Interviewer: The target is a thioredoxin family protein from the Terrabacteria group: MGLFGFGKKKEEKAAAPCACGEDAPQMKAEPCGCGGARQVKVLGAGCKKCHELNENAQAAIAELGLEAELEYITDMDRVMGYGAMSLPALVVDGKVVSAGMVLTPAEVAAYLR

The starting nanobody is: QVQLQESGGGLVQAGGSLRVSCAASGRTSSIYIMAWFRQAPGKEREFLAAMLPGDRPVYGDSVRGRFTISRDYAKNSVDLQLDGLRPEDTAVYYCAAHGVRRSGGTLRFRVYWGQGTQVTVSS

The two are predicted to dock like this:
Amino acid sequence: MGLFGFGKKKEEKAAAPCACGEDAPQMKAEPCGCGGARQVKVLGAGCKKCHELNENAQAAIAELGLEAELEYITDMDRVMGYGAMSLPALVVDGKVVSAGMVLTPAEVAAYLR
Amino acid sequence: QVQLQESGGGLVQAGGSLRVSCAASGRTSSIYIMAWFRQAPGKEREFLAAMLPGDRPVYGDSVRGRFTISRDYAKNSVDLQLDGLRPEDTAVYYCAAHGVRRSGGTLRFRVYWGQGTQVTVSS
């Protein structure tokens, strides 16, 4: 794994939702929603559509007045770890909610509400 | 941290104009997005406009064409020009700032809110 390991590996046994506990077995841990911040990722190969989705996610965060973490991931080893069938993809709180589309800011906002 | 101060609110007749300003102080170098919202009594907070990186404005549907957001880099402020005001525009207008921290390729947004400035539009 190049930069990060992702997916729901072994997390189904976690005692708390997005447990704010230890990150030890996955030093490359999945984002946790601890502290109320939404975890948003844009998966892409670095194309114009992928950049557009990333910009639209920023606009959605602004429109909602939202505290969030946003990561634009173009490392293909990491991208493949999410299992998205096509790019660009939107990941919210560890789940791929859209793939193969450039969502508008309003559409991204709907997934972040 | 970041502190926001709104100004420019007041009483105005229907059809009139106001300019509200939001000045930021504190750790302003971390500010990534500045935005305006409003909230009338008994209603949910409504998005009006934001200034995104690269001076790219975005507007809420209800105010498109009537309100204009602009940035003043020298004053570290973001202004909202309110034109064609109607009684239903009466609300407290709030400034918000998204501060960003970069951590391992991730942008972490924190939101700071101003105290609000009252805009009252009489008929």

Designer: Every structure and every effect on binding here comes from computation, not measurement.

Interviewer: Numbering each chain sequentially, what does the binder swap leucine 107 to isoleucine, in CDR3, do?

Designer: It is predicted to weaken binding. Both residues form a backbone-to-backbone hydrogen bond with target Leu70, so the contacts don't explain the loss. The starting design remains the baseline.

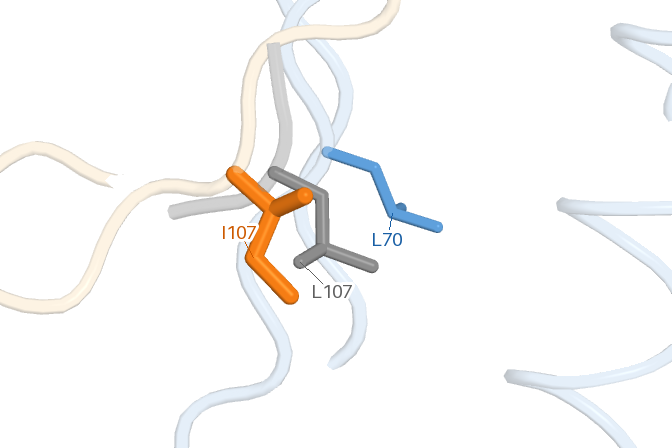
Leucine 107 to isoleucine beside target Leu70, with the old side chain gray, the new one orange and the target blue. Throughout, dashed lines are the polar contacts of just the one model drawn; only those that persist from model to model count as bonds in the text.

Interviewer: What about histidine 98 to phenylalanine with glycine 105 to tyrosine, both in CDR3?

Designer: Computed binding holds about level, and neither swap is kept. Phe98 still rests against target Ala62 and Gly65, but loses histidine's hydrogen bonds to the Ile61 and Leu66 backbone and its packing on Ile61. Tyr105, like glycine, only grazes the target strand from Leu70 to Tyr72.

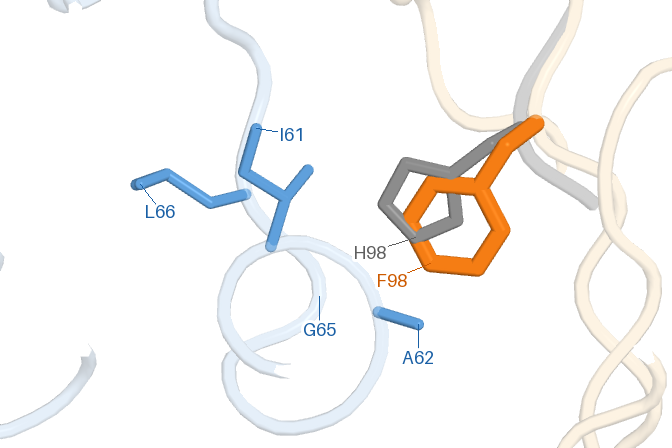
Histidine 98 to phenylalanine near target Ile61, Ala62, Gly65 and Leu66.

Interviewer: And histidine 98 to lysine?

Designer: Expected affinity is sharply reduced, and no reliable bound arrangement emerges. A flexible, charged chain may fit poorly where histidine's ring meets the end of the target helix.

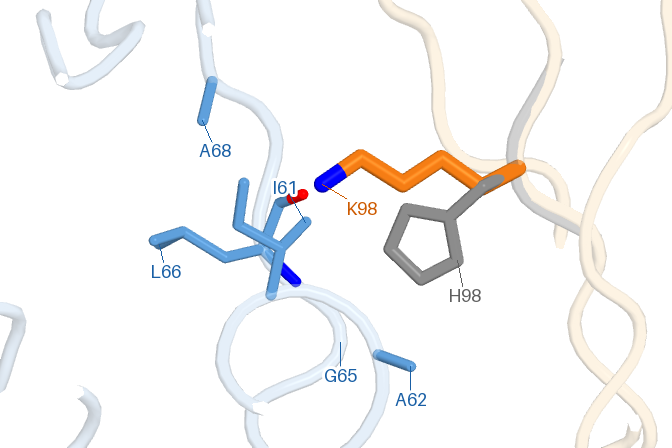
Histidine 98 to lysine, overlaid on the baseline pose near target Ile61, Gly65 and Leu66.

Interviewer: In CDR2, how do alanine 50 to isoleucine and leucine 52 to phenylalanine fare?

Designer: They are predicted to destabilize the complex greatly, leaving its geometry uncertain. In the baseline, Ala50 brushes target Ala62 and Leu52 sits against Ala59. The larger side chains may crowd this helix, though either could be responsible.

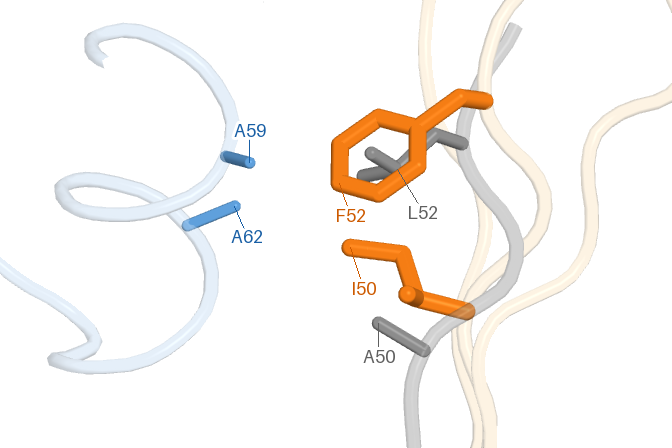
Alanine 50 to isoleucine and leucine 52 to phenylalanine beside target Ala59 and Ala62.

Interviewer: Take tyrosine 32 to proline in CDR1 with valine 111 to lysine in CDR3.

Designer: Computed binding goes down steeply, and the binder cannot be placed reliably. Tyr32 skims target Gln58, while Val111 lies against Leu66 and Glu67, with a backbone hydrogen bond to the latter. Proline might distort CDR1, or lysine might disrupt that packing.

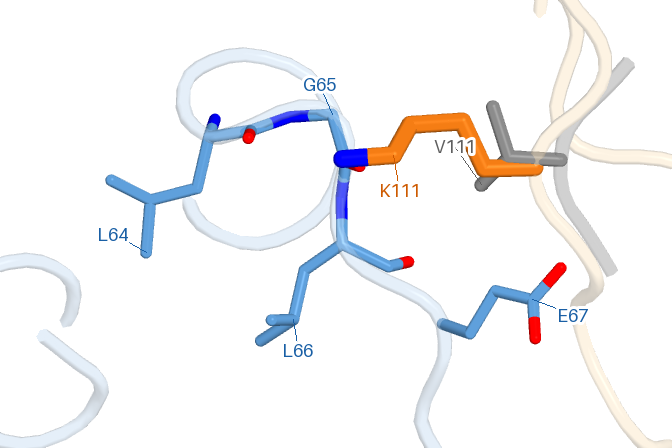
Valine 111 to lysine, overlaid on the baseline pose near target Leu66 and Glu67.

Interviewer: What happens with isoleucine 33 to valine, in CDR1, plus histidine 98 to leucine?

Designer: The pair is predicted to weaken binding severely, with no dependable pose. Both original residues touch target Ala62. Valine shortens the reach, and leucine offers neither a ring nor side-chain hydrogen bonds. Given the phenylalanine and lysine variants, the missing ring is a plausible cause.

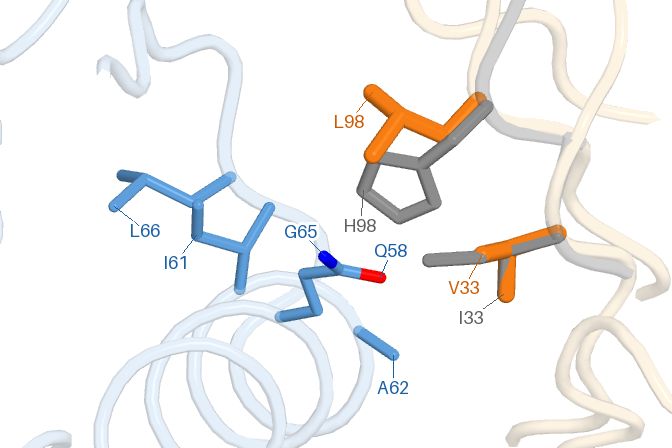
Isoleucine 33 to valine and histidine 98 to leucine, overlaid on the baseline pose near target Ile61 and Ala62.

Interviewer: How about leucine 107 to methionine with arginine 108 to tyrosine, in CDR3?

Designer: This variant is expected to enhance affinity and becomes the baseline. Met107 keeps the backbone bond to target Leu70, Tyr108 takes arginine's place against target Glu69, and binder Tyr32 now settles against target Gln58. Packing may improve, but neither swap can be credited alone.

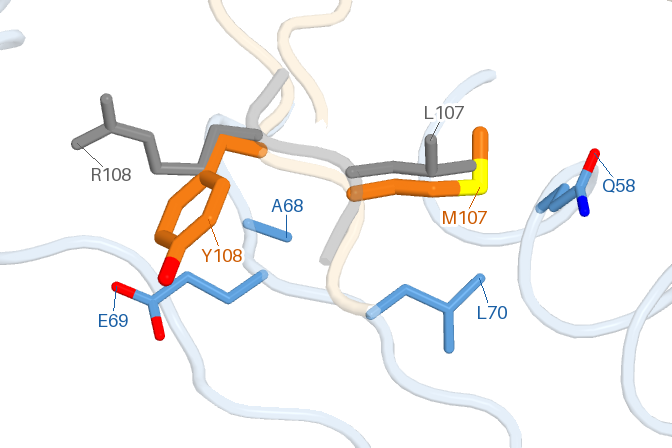
Leucine 107 to methionine and arginine 108 to tyrosine near target Glu69 and Leu70, with the old binder overlaid on the new pose.

Interviewer: And next door, threonine 106 to isoleucine?

Designer: Computed binding goes up, so Ile106 joins the baseline. The pose shifts, with the residue still lying across target Glu69 and Glu71. Isoleucine may better cover the nonpolar stems of those glutamates.

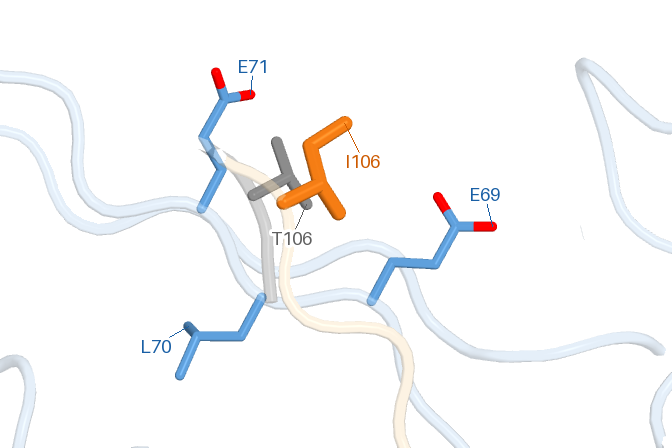
Threonine 106 to isoleucine beside target Glu69, Leu70 and Glu71.

Interviewer: What does arginine 110 to tyrosine do in CDR3?

Designer: It is predicted to destabilize the complex badly, and no trustworthy pose remains. Arg110 forms a salt bridge with target Glu67 in the starting design but only grazes it in this baseline. Its positive charge may still matter near that acidic stretch.

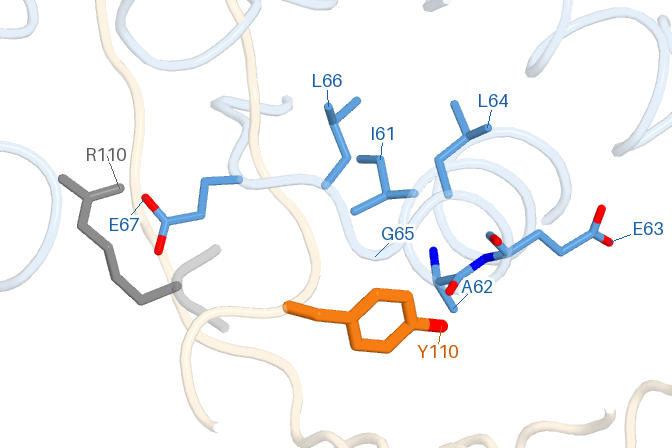
Arginine 110 to tyrosine, overlaid on the baseline pose near target Ile61 through Glu67.

Interviewer: Consider isoleucine 106 to tyrosine with tyrosine 108 to tryptophan.

Designer: Together they are expected to reduce affinity greatly. Both retain their packing, and they add hydrogen bonds, Tyr106 to target Glu71 and Trp108 to Glu69. However, the binder shifts and its framework Phe37 loses contact with target Glu63. The bulkier rings may cost more in overall fit than the bonds repay.

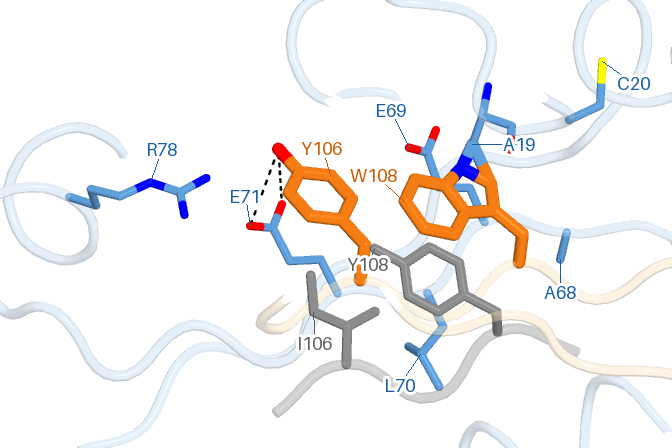
Isoleucine 106 to tyrosine and tyrosine 108 to tryptophan beside target Glu69 and Glu71.

Interviewer: What about phenylalanine 109 to alanine and valine 111 to leucine, in CDR3?

Designer: Computed binding goes far down, without a credible bound structure. Phe109 nestles against target Ile61, Ala68 and Leu70 and pairs with the Ala68 backbone, while Val111 holds Glu67. Removing the ring probably leaves a hydrophobic gap, although leucine may contribute too.

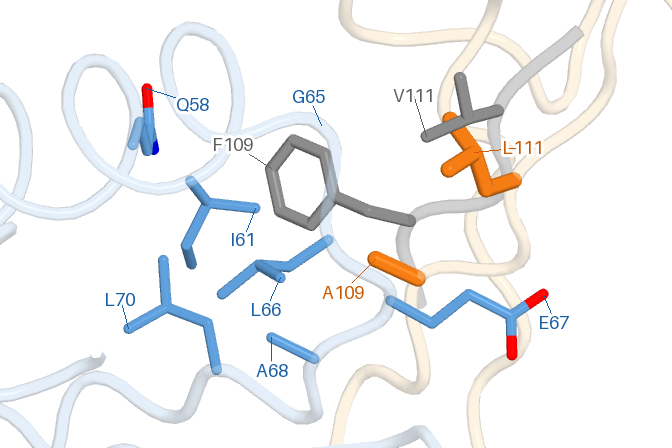
Phenylalanine 109 to alanine and valine 111 to leucine near target Ile61, Glu67, Ala68 and Leu70.

Interviewer: Suppose tyrosine 32 to proline comes with glycine 104 to arginine, in CDR3.

Designer: That is predicted to weaken binding considerably. Tyr32's packing and hydrogen bond with target Gln58 vanish, although binder Phe109 now reaches that residue. Gly104 brushes target Glu71, whereas arginine finds no lasting partner. The lost tyrosine contacts or altered loop shapes could be responsible.

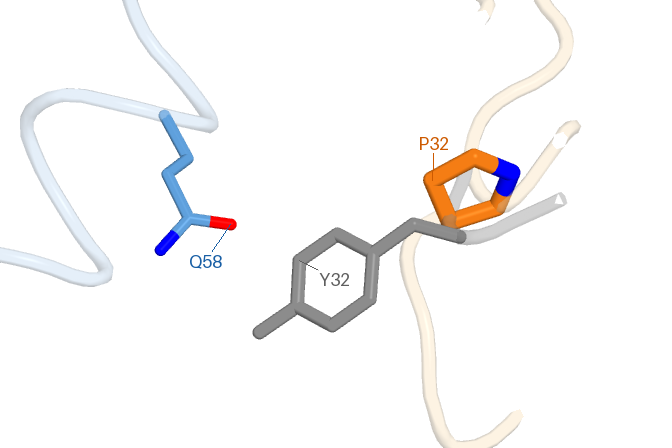
Tyrosine 32 to proline beside target Gln58.

Interviewer: And tyrosine 32 to histidine with arginine 110 to tyrosine?

Designer: A large reduction in affinity is expected, and the binder's placement is unclear. Histidine may not reproduce tyrosine's bond to target Gln58, but replacing Arg110 near target Glu67 with tyrosine is damaging enough alone, so histidine's effect is unknown.

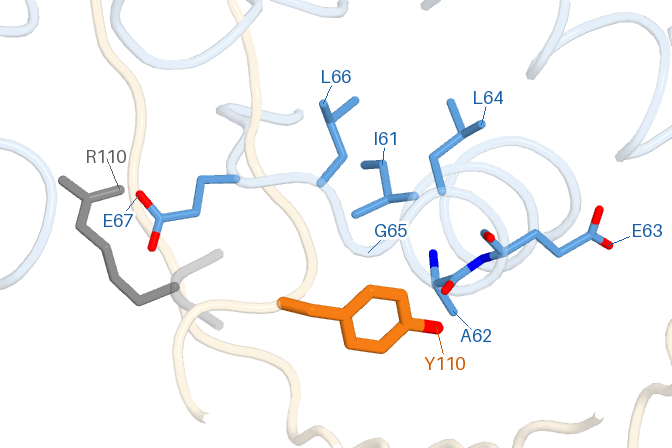
Arginine 110 to tyrosine, superimposed on the baseline pose beside target Ile61 through Glu67.

Interviewer: How does arginine 56 to leucine, in CDR2, fare with arginine 110 to asparagine?

Designer: The complex is predicted to be strongly destabilized. Arg56's salt bridge to target Glu55 disappears, and leucine makes no steady contact. Asn110 still skims target Glu67, but the pose moves and binder Val111 loses its backbone hydrogen bond there. Removing positive charge plausibly hurts at either site.

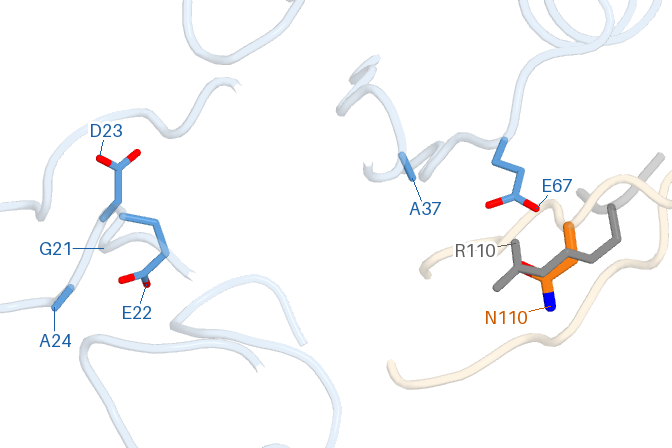
Arginine 110 to asparagine near target Glu22, Asp23 and Glu67.

Interviewer: What of arginine 101 to tyrosine, in CDR3, with arginine 110 to tyrosine?

Designer: Computed binding goes down sharply, with no convincing pose. The arginines lightly touch target Glu22 and Glu67, respectively. Lost charge attraction could explain it, but with Tyr110 present, this says little about position 101.

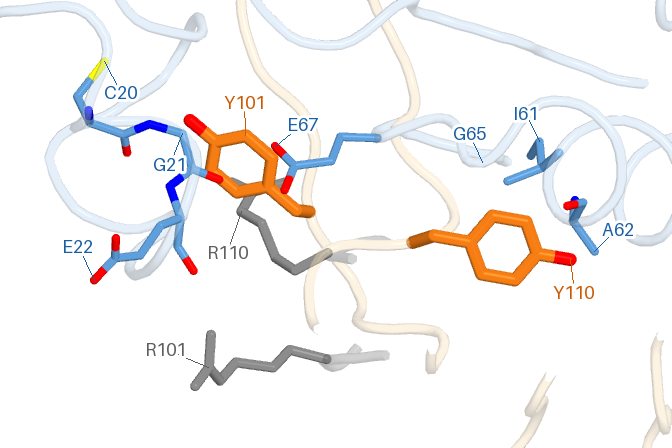
Arginine 101 to tyrosine and arginine 110 to tyrosine, overlaid on the baseline pose near target Glu22 and Glu67.

Interviewer: And leucine 52 to glutamate?

Designer: It is expected to reduce affinity drastically, leaving the bound arrangement unresolved. Leucine covers target Ala59, whose methyl group would offer a buried negative charge no compensation, a likely reason for the loss.

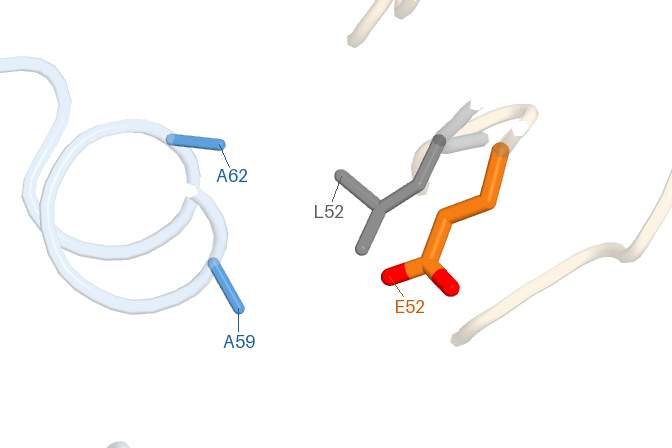
Leucine 52 to glutamate beside target Ala59 and Ala62.

Interviewer: What follows from glycine 105 to asparagine with phenylalanine 109 to tryptophan?

Designer: They are predicted to weaken binding. Position 105 still only grazes the target strand. Trp109 keeps the target Ile61 and Ala68 contacts but trades Leu70 for Gln58. Binder Met107 gains packing on target Leu70, and Arg110 a salt bridge to Glu67. However, binder His98 exchanges its hydrogen bond to target Leu66 for packing, and Ile106 leaves Glu69. The larger ring may unsettle its neighbors.

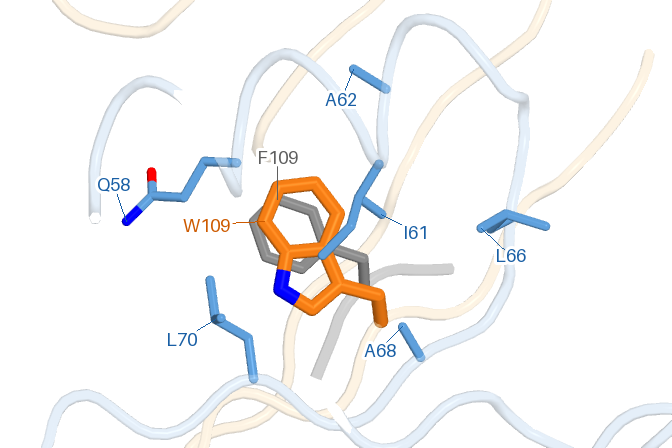
Phenylalanine 109 to tryptophan near target Gln58, Ile61, Ala68 and Leu70.

Interviewer: How about isoleucine 33 to threonine with glycine 99 to threonine, in CDR1 and CDR3?

Designer: This pair is predicted to strengthen binding, and both enter the baseline. Thr33 only brushes target Ala62, where isoleucine packs, and position 99 has no steady target contact before or after. As the pose shifts, binder Arg110 settles against target Glu67 and His98 leaves Ala62. These contacts don't clearly explain the gain.

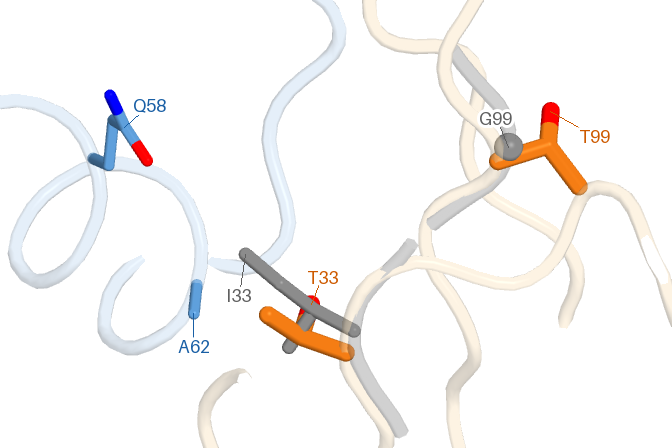
Isoleucine 33 to threonine and glycine 99 to threonine near target Gln58 and Ala62.

Interviewer: Which design comes out best overall?

Designer: The one carrying Thr33, Thr99, Ile106, Met107 and Tyr108. Its computed binding is far above the start's, and its interface is confidently predicted.

Its sequence is: QVQLQESGGGLVQAGGSLRVSCAASGRTSSIYTMAWFRQAPGKEREFLAAMLPGDRPVYGDSVRGRFTISRDYAKNSVDLQLDGLRPEDTAVYYCAAHTVRRSGGIMYFRVYWGQGTQVTVSS

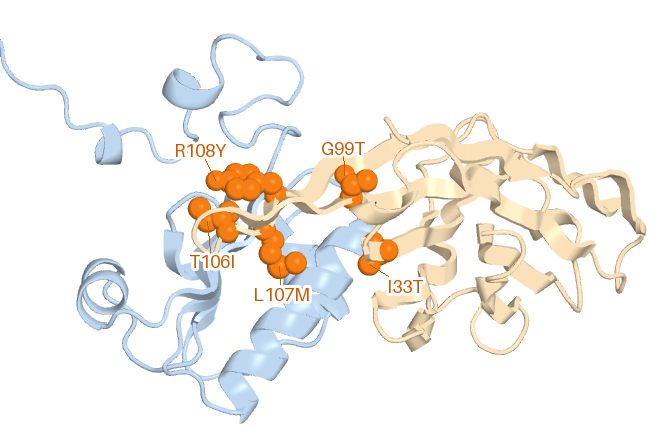
The whole final complex, with the target pale blue, the binder pale orange and side chains that differ from the start as orange spheres.

Interviewer: So what does this target want from a binder?

Designer: The predictions favor a CDR3 running along the target's strand and adjoining loop, with backbone hydrogen bonds from Met107 to target Leu70, Phe109 to Ala68 and Val111 to Glu67. They favor isoleucine at 106 over target Glu69 and Glu71, methionine and tyrosine together at 107 and 108, and phenylalanine at 109 against target Ile61 and Leu70. Arginine is preferred at 110, even when its contact looks slight.

Along the target helix, the favored binder places Tyr32 on Gln58, nonpolar Leu52 on Ala59, and framework Phe37 and Phe47 on Glu63. A flat ring seems to suit position 98, where histidine also bonds to the target's Leu66 backbone.

The predictions argue against glutamate at binder position 52, lysine at 98, isoleucine at 107 and tyrosine at 110. Less certainly, because those swaps come in pairs, they disfavor proline at 32, extra bulk at 50 and 52, Tyr106 with Trp108, and shrinking or enlarging Phe109. Preserving the fit across both helix and strand appears to matter more than adding hydrogen bonds.